Client: The target is a polyketide cyclase/dehydrase from Actinomycetes: MWQHEYTAETAAAPHAVWAVLSDLDHWTDWDTSMEAVALDGPFEVGGTVTMTPIGQEPIVSVITRIEPGRAYADRTGFGGAVLDFSHTLTALPNGGTRVVHRLEITGPDVDRLGPELGPMITEDFPEAMAALLARAERVA

The starting antibody Fv, with heavy (HC) and light (LC) chains each numbered sequentially, is: VH: QVQLVQSGAEVKKPGASVKVSCKASGYTFTYYFIHWVRQAPGQGLEWMGRIKGGNGVAKYAPRLQDRVTMTRDTSTSTVYMELSSLRSEDTAVYYCARFQVNEEPYWGQGTTVTVSS VL: DVVMTQSPLSLPVTLGQPASISCKSSQSLRRRYIPSSLNWFQQRPGQSPRRLIYWAFIRDSGVPDRFSGSGSGTDFTLKISRVEAEDVGVYYCMQTYQLPYTFGQGTRLEIK

This is the structural model for those sequences.
């Protein structure tokens, strides 16, 4: 398994972070690596999201976790690998939130594809996280 | 294993239409795009468009968009490409492909369409 | 439309020698954080195309490491470090940076 995560904290409450994260129609407002994000049907585990990174053909992801105020995750194919993305939210004693953005790469080719692609795919995690949390703080 | 099996060869007259099918198996059809690419005899490859299996939303090459329609049937995991107002220049092998950036493409076997008077 | 221009269009190579194919785009394919959406395909005689390279330099699974891609912006290169008999065919670059997606004209590789 190849993995990478980025962690940040905000004064915004978990429900405020969740409100931004679960609003897929405005995902591109905080994730500037994406040209478009579109929910393909109901917002549910097993549903699909069409994600179009800037300057790339669209990719279809499958929603794997919806835990309001706690977690959102999705999964996509990656050649001989599987990419699992997640955001997990943990309430802080002061009423804020710790957010972990994680990528896990698994599958038969992970030993090659993880090191080749993982760092590039995750390079924007700090920038996207900063924008997510800034937006959540405005909602709060 | 992923397979894309296309319908058989077609011979058409100018002005007619052709509808080529592409039956997918070995993967979750609704999770992927199917692209259509054609190749005229002795020529290079031309991208015609793509359709998403899950919702049937298609995008076409502008050069063809007034003549091409792509549809799909999720119950049979089949994509269709229809090209109307055929011309001799449309004589080509037509390929469907499951094509997504981070995944190995899988191609159909190709369908020869011959347009002659 | 982004025009992809390949050179050479015909490439005779001695078995065991290197080969290099150029692909130039009519506009920049440069992206922030990730490589350009530039793909290389091989089409052996009588067969469907096979992708060798995506994101300008990432090999697909099962593609021999004698194939490598490089470049960014407008200039891209496919290299074969040692040409083998099975490498005969036509090579295409393809941009998937913006619609409509477009291919280069193709480069026919032959053993001389």
């Amino acid at each position: 398994m190849w993995q990478h995560e980025y962690t940040a904290e905000t004064a915004a409450a978990p429900h405020a972070v969740w409100a931004v994260l679960s609003d897929l129609d405005h995902w591109t407002d905080w994730d500037t690596s994406m040209e478009a994000v579109a929910l393909d049907g109901p917002f549910e585990v097993g549903g699909t999201v069409t994600m179009t990174p800037i300057g790339q053909e669209p990719i279809v992801s499958v929603i794997t976790r919806i835990e309001p105020g706690r977690a959102y995750a999705d999964r996509t194919g990656f050649g001989g690998a599987v990419l699992d993305f997640s955001h997990t939210l943990t309430a802080l004693p002061n009423g804020g939130t710790r957010v972990v953005h994680r990528l896990e790469i698994t599958g038969p080719d992970v030993d090659r594809l993880g090191p080749e692609l993982g760092p590039m795919i995750t390079e924007d995690f700090p920038e996207a996280m900063a924008a997510l949390l800034a937006r959540a703080e405005r909602v709060a | 294993q992923v397979q894309l099996v296309q319908s058989g060869a077609e011979v058409k007259k100018p002005g007619a239409s052709v509808k080529v099918s592409c039956k997918a198996s070995g993967y979750t059809f609704t999770y992927y795009f199917i692209h259509w690419v054609r190749q005229a005899p002795g020529q290079g490859l031309e991208w015609m468009g793509r359709i998403k299996g899950g919702n049937g939303v298609a995008k076409y090459a502008p050069r063809l968009q007034d003549r091409v329609t792509m549809t799909r049937d999720t119950s049979t995991s089949t994509v269709y490409m229809e090209l109307s107002s055929l011309r001799s220049e449309d004589t080509a092998v037509y390929y469907c492909a499951r094509f997504q950036v981070n995944e190995e493409p899988y191609w159909g076997q190709g369908t020869t369409v011959t347009v002659s008077s | 439309d982004v025009v992809m221009t390949q050179s050479p269009l015909s490439l005779p190579v001695t078995l065991g020698q290197p080969a290099s194919i150029s692909c130039k785009s009519s506009q920049s394919l440069r992206r922030r954080y990730i490589p350009s959406s530039l793909n290389w395909f091989q089409q052996r005689p009588g067969q469907s195309p096979r992708r060798l390279i995506y994101w300008a330099f990432i090999r697909d699974s099962g593609v021999p490491d004698r194939f490598s891609g490089s470049g960014s912006g407008t200039d891209f290169t496919l290299k074969i470090s040692r040409v083998e008999a099975e490498d005969v065919g036509v090579y295409y670059c393809m941009q998937t940076y913006q619609l409509p997606y477009t291919f280069g004209q193709g480069t026919r590789l032959e053993i001389k």

Consultant: All structures and binding effects here are computed predictions, not measurements.

Client: Is the LC Y33G mutant predicted to bind less well than the starting design?

Consultant: No, far better, and the change is carried forward. The CDR-L1 tyrosine lies against target E123 and D124 and hydrogen-bonds to E127. Glycine instead bonds to target E123 through its backbone. The binder also repositions, moving HC Y31 from target T48 and V62 to A38, L39 and D40. The bulky ring may hold the antibody out of a better fit, despite its own contacts.

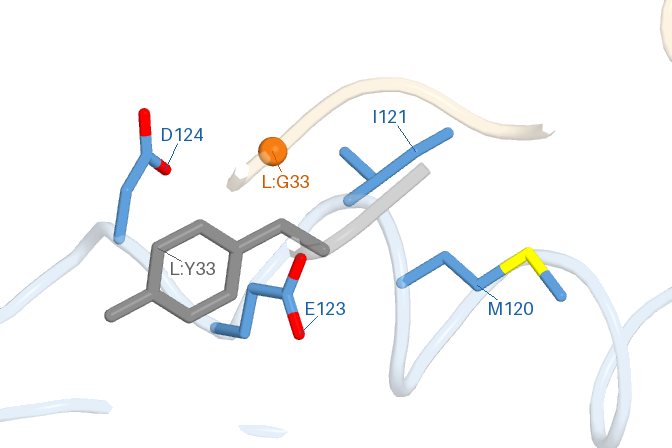
LC Y33G near target E123 and D124, with the old binder laid onto the new pose, the old side chain gray, the new residue orange and target residues blue. Here and below, any dashes link polar atoms that lie close in one sampled model; the text counts only contacts that most of the models share.

Client: Determine whether predicted binding rises after LC R30Y with LC R32K.

Consultant: No, it falls below the best design so far. LC R30 touches target M120 and forms a salt bridge with E123, whereas tyrosine meets only E123, without the charge. Lysine at LC 32 keeps the salt bridge to target E127 but loses the bond to E123's backbone. A looser hold on this acidic helix is plausible, though neither change is isolated.

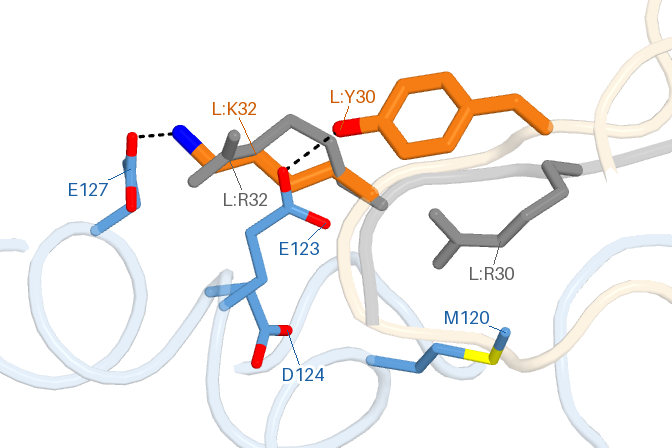
LC R30Y and LC R32K beside target M120, E123, D124 and E127.

Client: Does the mutant with LC I34H and LC I58W lose or gain modelled affinity?

Consultant: It loses a great deal. LC I34 rests on target Q56, and LC I58, in CDR-L2, on the hydrophobic target pair F78 and L117. The mutant cannot be placed reliably, so there are no new contacts to explain the loss.

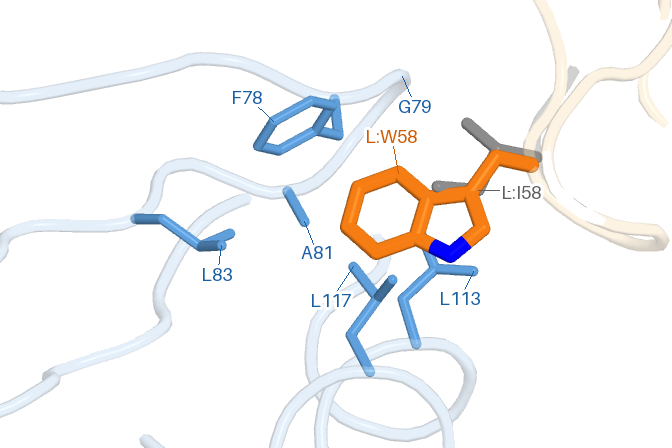
LC I58W near target F78, L113 and L117, with the mutant laid onto the earlier design's pose.

Client: Say whether HC N102Q with LC R30M hurts or helps computed binding.

Consultant: It hurts badly. HC N102, in CDR-H3, contacts target I59 and F78 and hydrogen-bonds to the backbones of V60 and G77. The longer glutamine keeps the target V60 bond but misses G77. Methionine at LC 30 finds no stable partner, giving up target M120 and the E123 salt bridge. Either loss could matter.

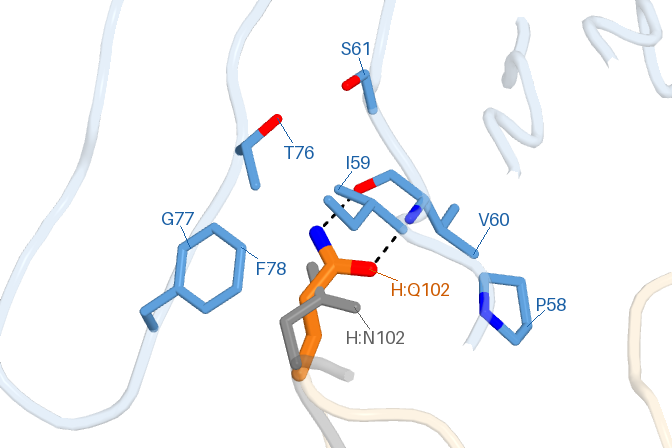
HC N102Q among target I59, V60, T76, G77 and F78.

Client: Is LC W55S bad news for predicted binding?

Consultant: Yes, very bad news. This CDR-L2 tryptophan spans target I59, F78 and L117 while hydrogen-bonding to Q56. Serine only grazes target F78. The indole apparently suits this spot because it combines a broad nonpolar face with a hydrogen-bond donor.

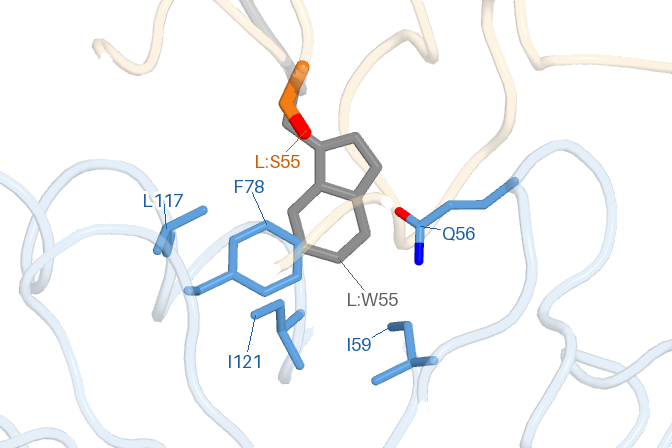
LC W55S facing target Q56, I59, F78 and L117.

Client: Classify HC V101W with LC W55L as affinity-enhancing, affinity-reducing or neutral in the predictions.

Consultant: Strongly affinity-reducing, as modelled. Leucine at LC 55 retains only target F78 and cannot bond to Q56. In CDR-H3, HC V101 sits against target E57 and I59 and makes a main-chain hydrogen bond with P58. Tryptophan there also reaches target Q56 and F78 and bonds to E57's backbone instead. Those additions do not rescue the pair.

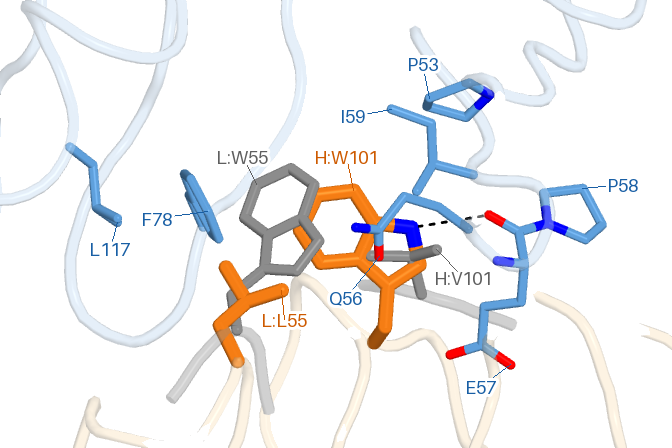
HC V101W and LC W55L around target Q56, E57, P58, I59 and F78.

Client: Is LC I34A expected to bind less well than the best design so far?

Consultant: Yes, less well. The CDR-L1 isoleucine leans on target Q56, while alanine scarcely reaches Q56 or M120. A methyl group is probably too small to fill that space.

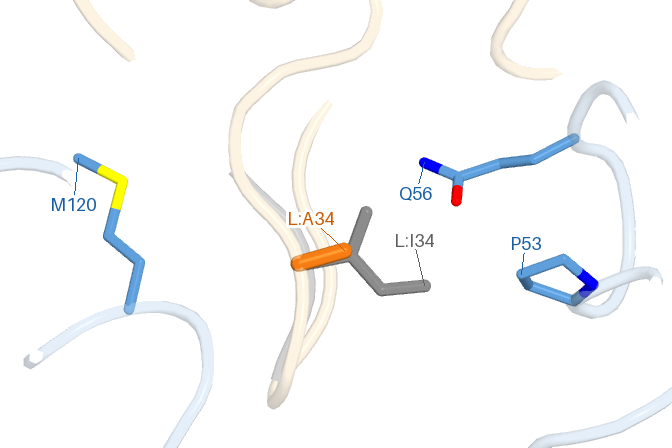
LC I34A near target P53, Q56 and M120.

Client: Determine whether computed binding rises after LC W55Y with LC F57W.

Consultant: No, it falls sharply. Besides replacing the indole over target I59, F78 and L117, this enlarges LC F57, which lies along target helix residues L113, E116 and L117. No dependable structure emerges, so the cause stays unresolved.

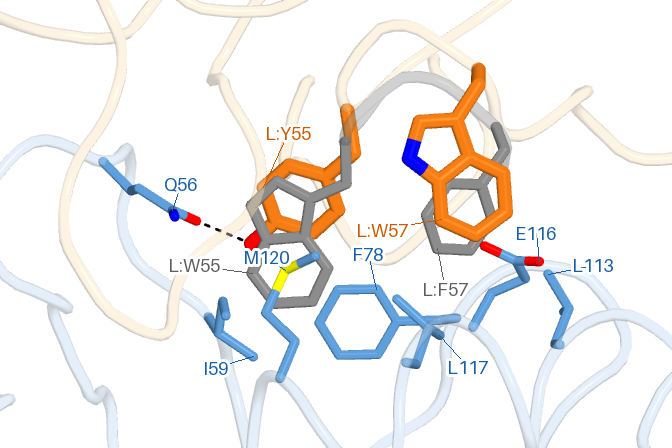
LC W55Y and LC F57W near target Q56, F78, L113, E116 and L117.

Client: Does HC Q100N lose or gain predicted affinity?

Consultant: It loses affinity in the prediction. The CDR-H3 glutamine contacts target V60, while asparagine, a methylene shorter, only skims E57, P58 and V60. Reduced reach is a possible reason.

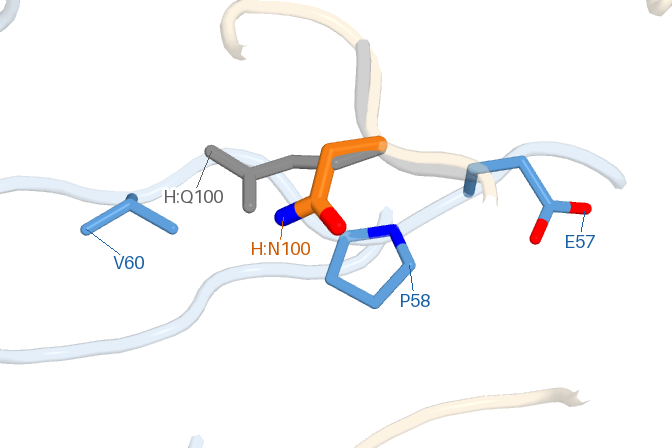
HC Q100N beside target E57, P58 and V60.

Client: Say whether LC I58F hurts or helps modelled binding.

Consultant: It hurts greatly. Isoleucine fits against target F78 and L117, but phenylalanine leaves the binder's placement uncertain. Both are hydrophobic, so shape probably matters: a rigid ring may not fit where the smaller branched chain does.

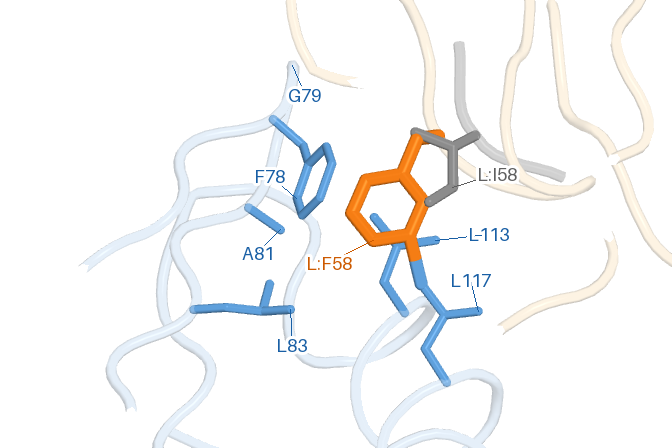
LC I58F near target F78, G79, L113 and L117.

Client: Is LC R32K with LC G33N bad news for expected binding?

Consultant: Neither good nor bad, so the best design so far stands. Lysine keeps the salt bridge to target E127, and asparagine hydrogen-bonds to D124. The old residues' hydrogen bonds with target E123 disappear, as does its salt bridge with LC R30. Gains and losses may cancel. In this pairing, at least, LC 33 need not be glycine.

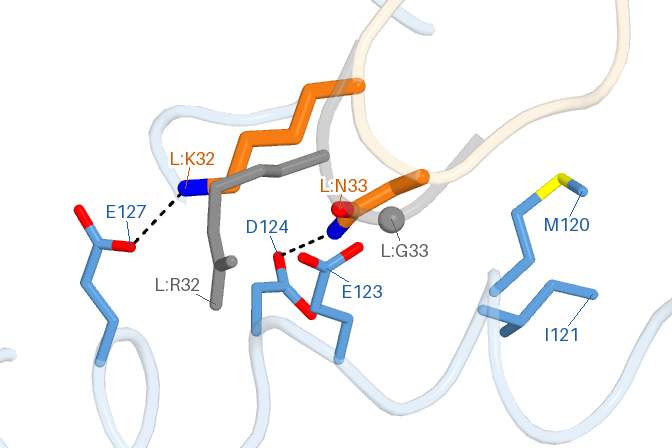
LC R32K and LC G33N beside target E123, D124 and E127.

Client: Classify the predicted effect of HC Y31H with HC Y32F as affinity-enhancing, affinity-reducing or neutral.

Consultant: Affinity-enhancing, as modelled, and both CDR-H1 changes are carried forward. HC Y31 touches target A38 and D40 and bonds to the backbone of L39. Histidine bonds to target D40 instead, keeps A38 and adds T50. At HC 32, phenylalanine extends the tyrosine's contact with target P58 to V60, which HC Q100 relinquishes. A donor beside an acid and a nonpolar ring on nonpolar residues both make chemical sense, but their contributions cannot be separated.

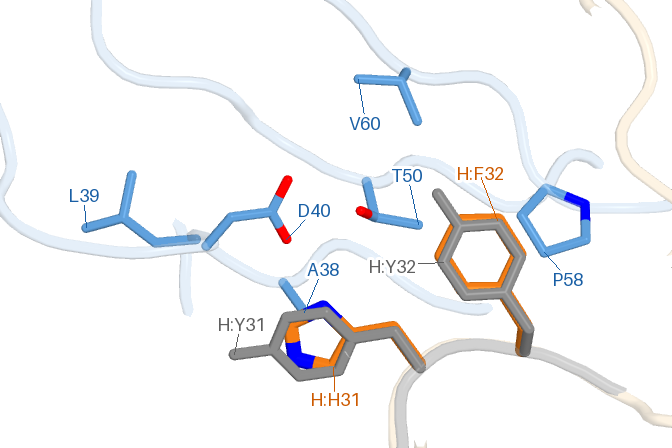
HC Y31H and HC Y32F near target A38, D40, T50, P58 and V60.

Client: Is LC R32I predicted to bind less well than this new best design so far?

Consultant: No, about as well, and it is not kept. Here the arginine lies against target E123 and bonds to its backbone. Isoleucine gives up that bond but touches target E123 and D124. Positive charge seems dispensable at this position.

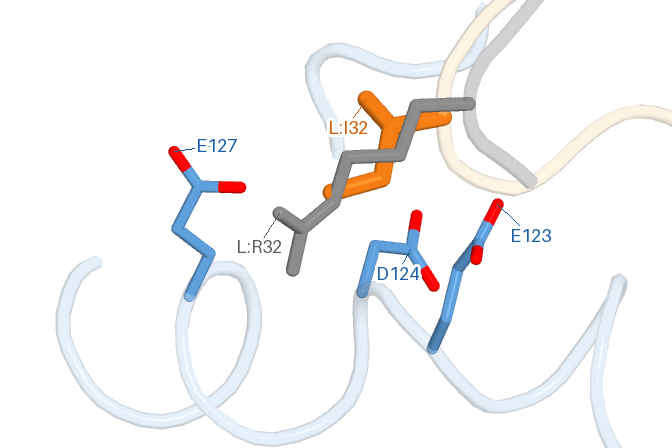
LC R32I beside target E123, D124 and E127.

Client: Determine whether modelled binding rises after HC R50G.

Consultant: No, it stays about flat, and arginine remains. Glycine removes this CDR-H2 residue's salt bridge to target E57, while HC Q100 regains target V60. The bridge may add little because other binder residues also hold that glutamate.

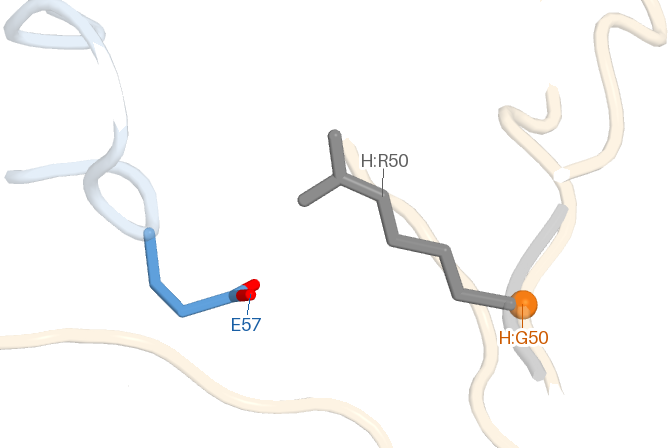
HC R50G next to target E57.

Client: Does the mutant with HC N102V and LC I58Y lose or gain computed affinity?

Consultant: It loses heavily. Valine lacks the amide that bonds to the target backbone at V60 and G77, and tyrosine again puts a ring where isoleucine meets target F78 and L117. Both are plausible causes, but no trustworthy structure is available to distinguish them.

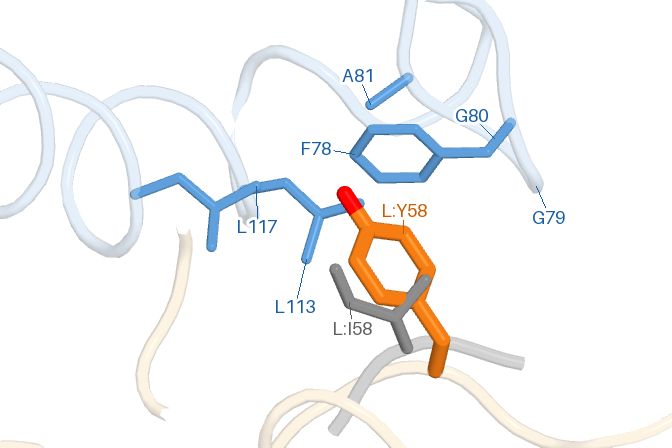
LC I58Y near target F78, G79, L113 and L117.

Client: Say whether LC F57W alone hurts or helps predicted binding.

Consultant: It hurts severely. Phenylalanine covers target L113, E116 and L117, and its backbone bonds to R112. Tryptophan contacts target E116 and M120 instead, and the binder moves, taking HC H31 away from target A38 and D40. The larger ring apparently cannot settle against the same leucines.

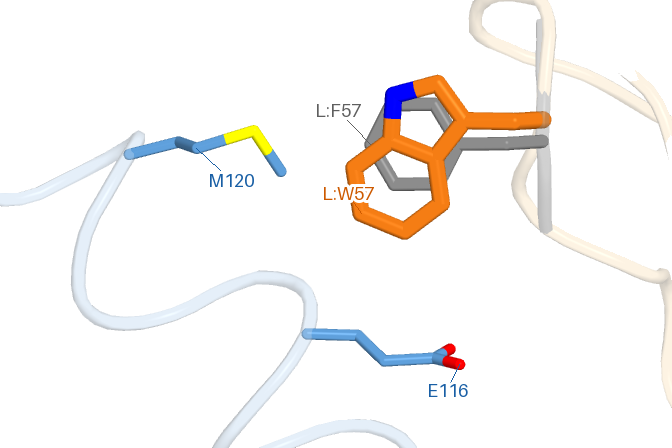
LC F57W near target E116 and M120, with the old binder laid onto the new pose.

Client: Is HC F99W with LC R32K bad news for computed binding?

Consultant: Yes, very bad news. HC F99, in CDR-H3, presses against target E57, which tryptophan hardly meets. Lysine touches target E123 and D124 without the backbone bond, and HC H31 loses its bond to target D40. Since LC 32 tolerates replacement in other mutants, suspicion leans toward HC F99W, though it is not isolated.

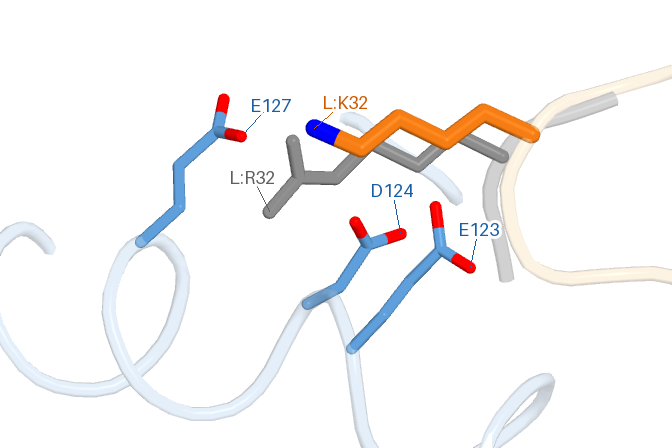
LC R32K beside target E123, D124 and E127.

Client: Which design is best overall?

Consultant: The one carrying LC Y33G, HC Y31H and HC Y32F, which has a confidently modelled interface and is predicted to bind far better than the start: VH: QVQLVQSGAEVKKPGASVKVSCKASGYTFTHFFIHWVRQAPGQGLEWMGRIKGGNGVAKYAPRLQDRVTMTRDTSTSTVYMELSSLRSEDTAVYYCARFQVNEEPYWGQGTTVTVSS VL: DVVMTQSPLSLPVTLGQPASISCKSSQSLRRRGIPSSLNWFQQRPGQSPRRLIYWAFIRDSGVPDRFSGSGSGTDFTLKISRVEAEDVGVYYCMQTYQLPYTFGQGTRLEIK

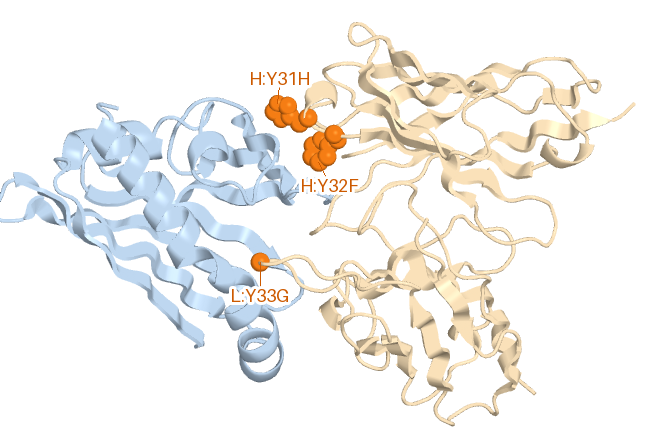
The whole final complex, with the target pale blue, the binder pale orange and side chains that differ from the start as orange spheres.

Client: What does this target want from a binder?

Consultant: The predictions favor closely fitted hydrophobic side chains over target I59, F78, L113 and L117: tryptophan at LC 55, which also bonds to target Q56, phenylalanine at LC 57 and isoleucine at LC 58. A single change at each is very costly.

Along target Q56 to V60, they favor isoleucine over alanine at LC 34 and glutamine over asparagine at HC 100. They also support HC F99 and the backbone bonds of HC V101 and HC N102, though only through paired changes. Histidine at HC 31, facing target D40, is favored together with phenylalanine at HC 32.

Beside target E123, they favor glycine at LC 33 and probably arginine at LC 30, while LC 32 and HC 50 allow more freedom. They argue against tyrosine at LC 33, shrinking LC W55, enlarging LC F57 or putting an aromatic ring at LC 58.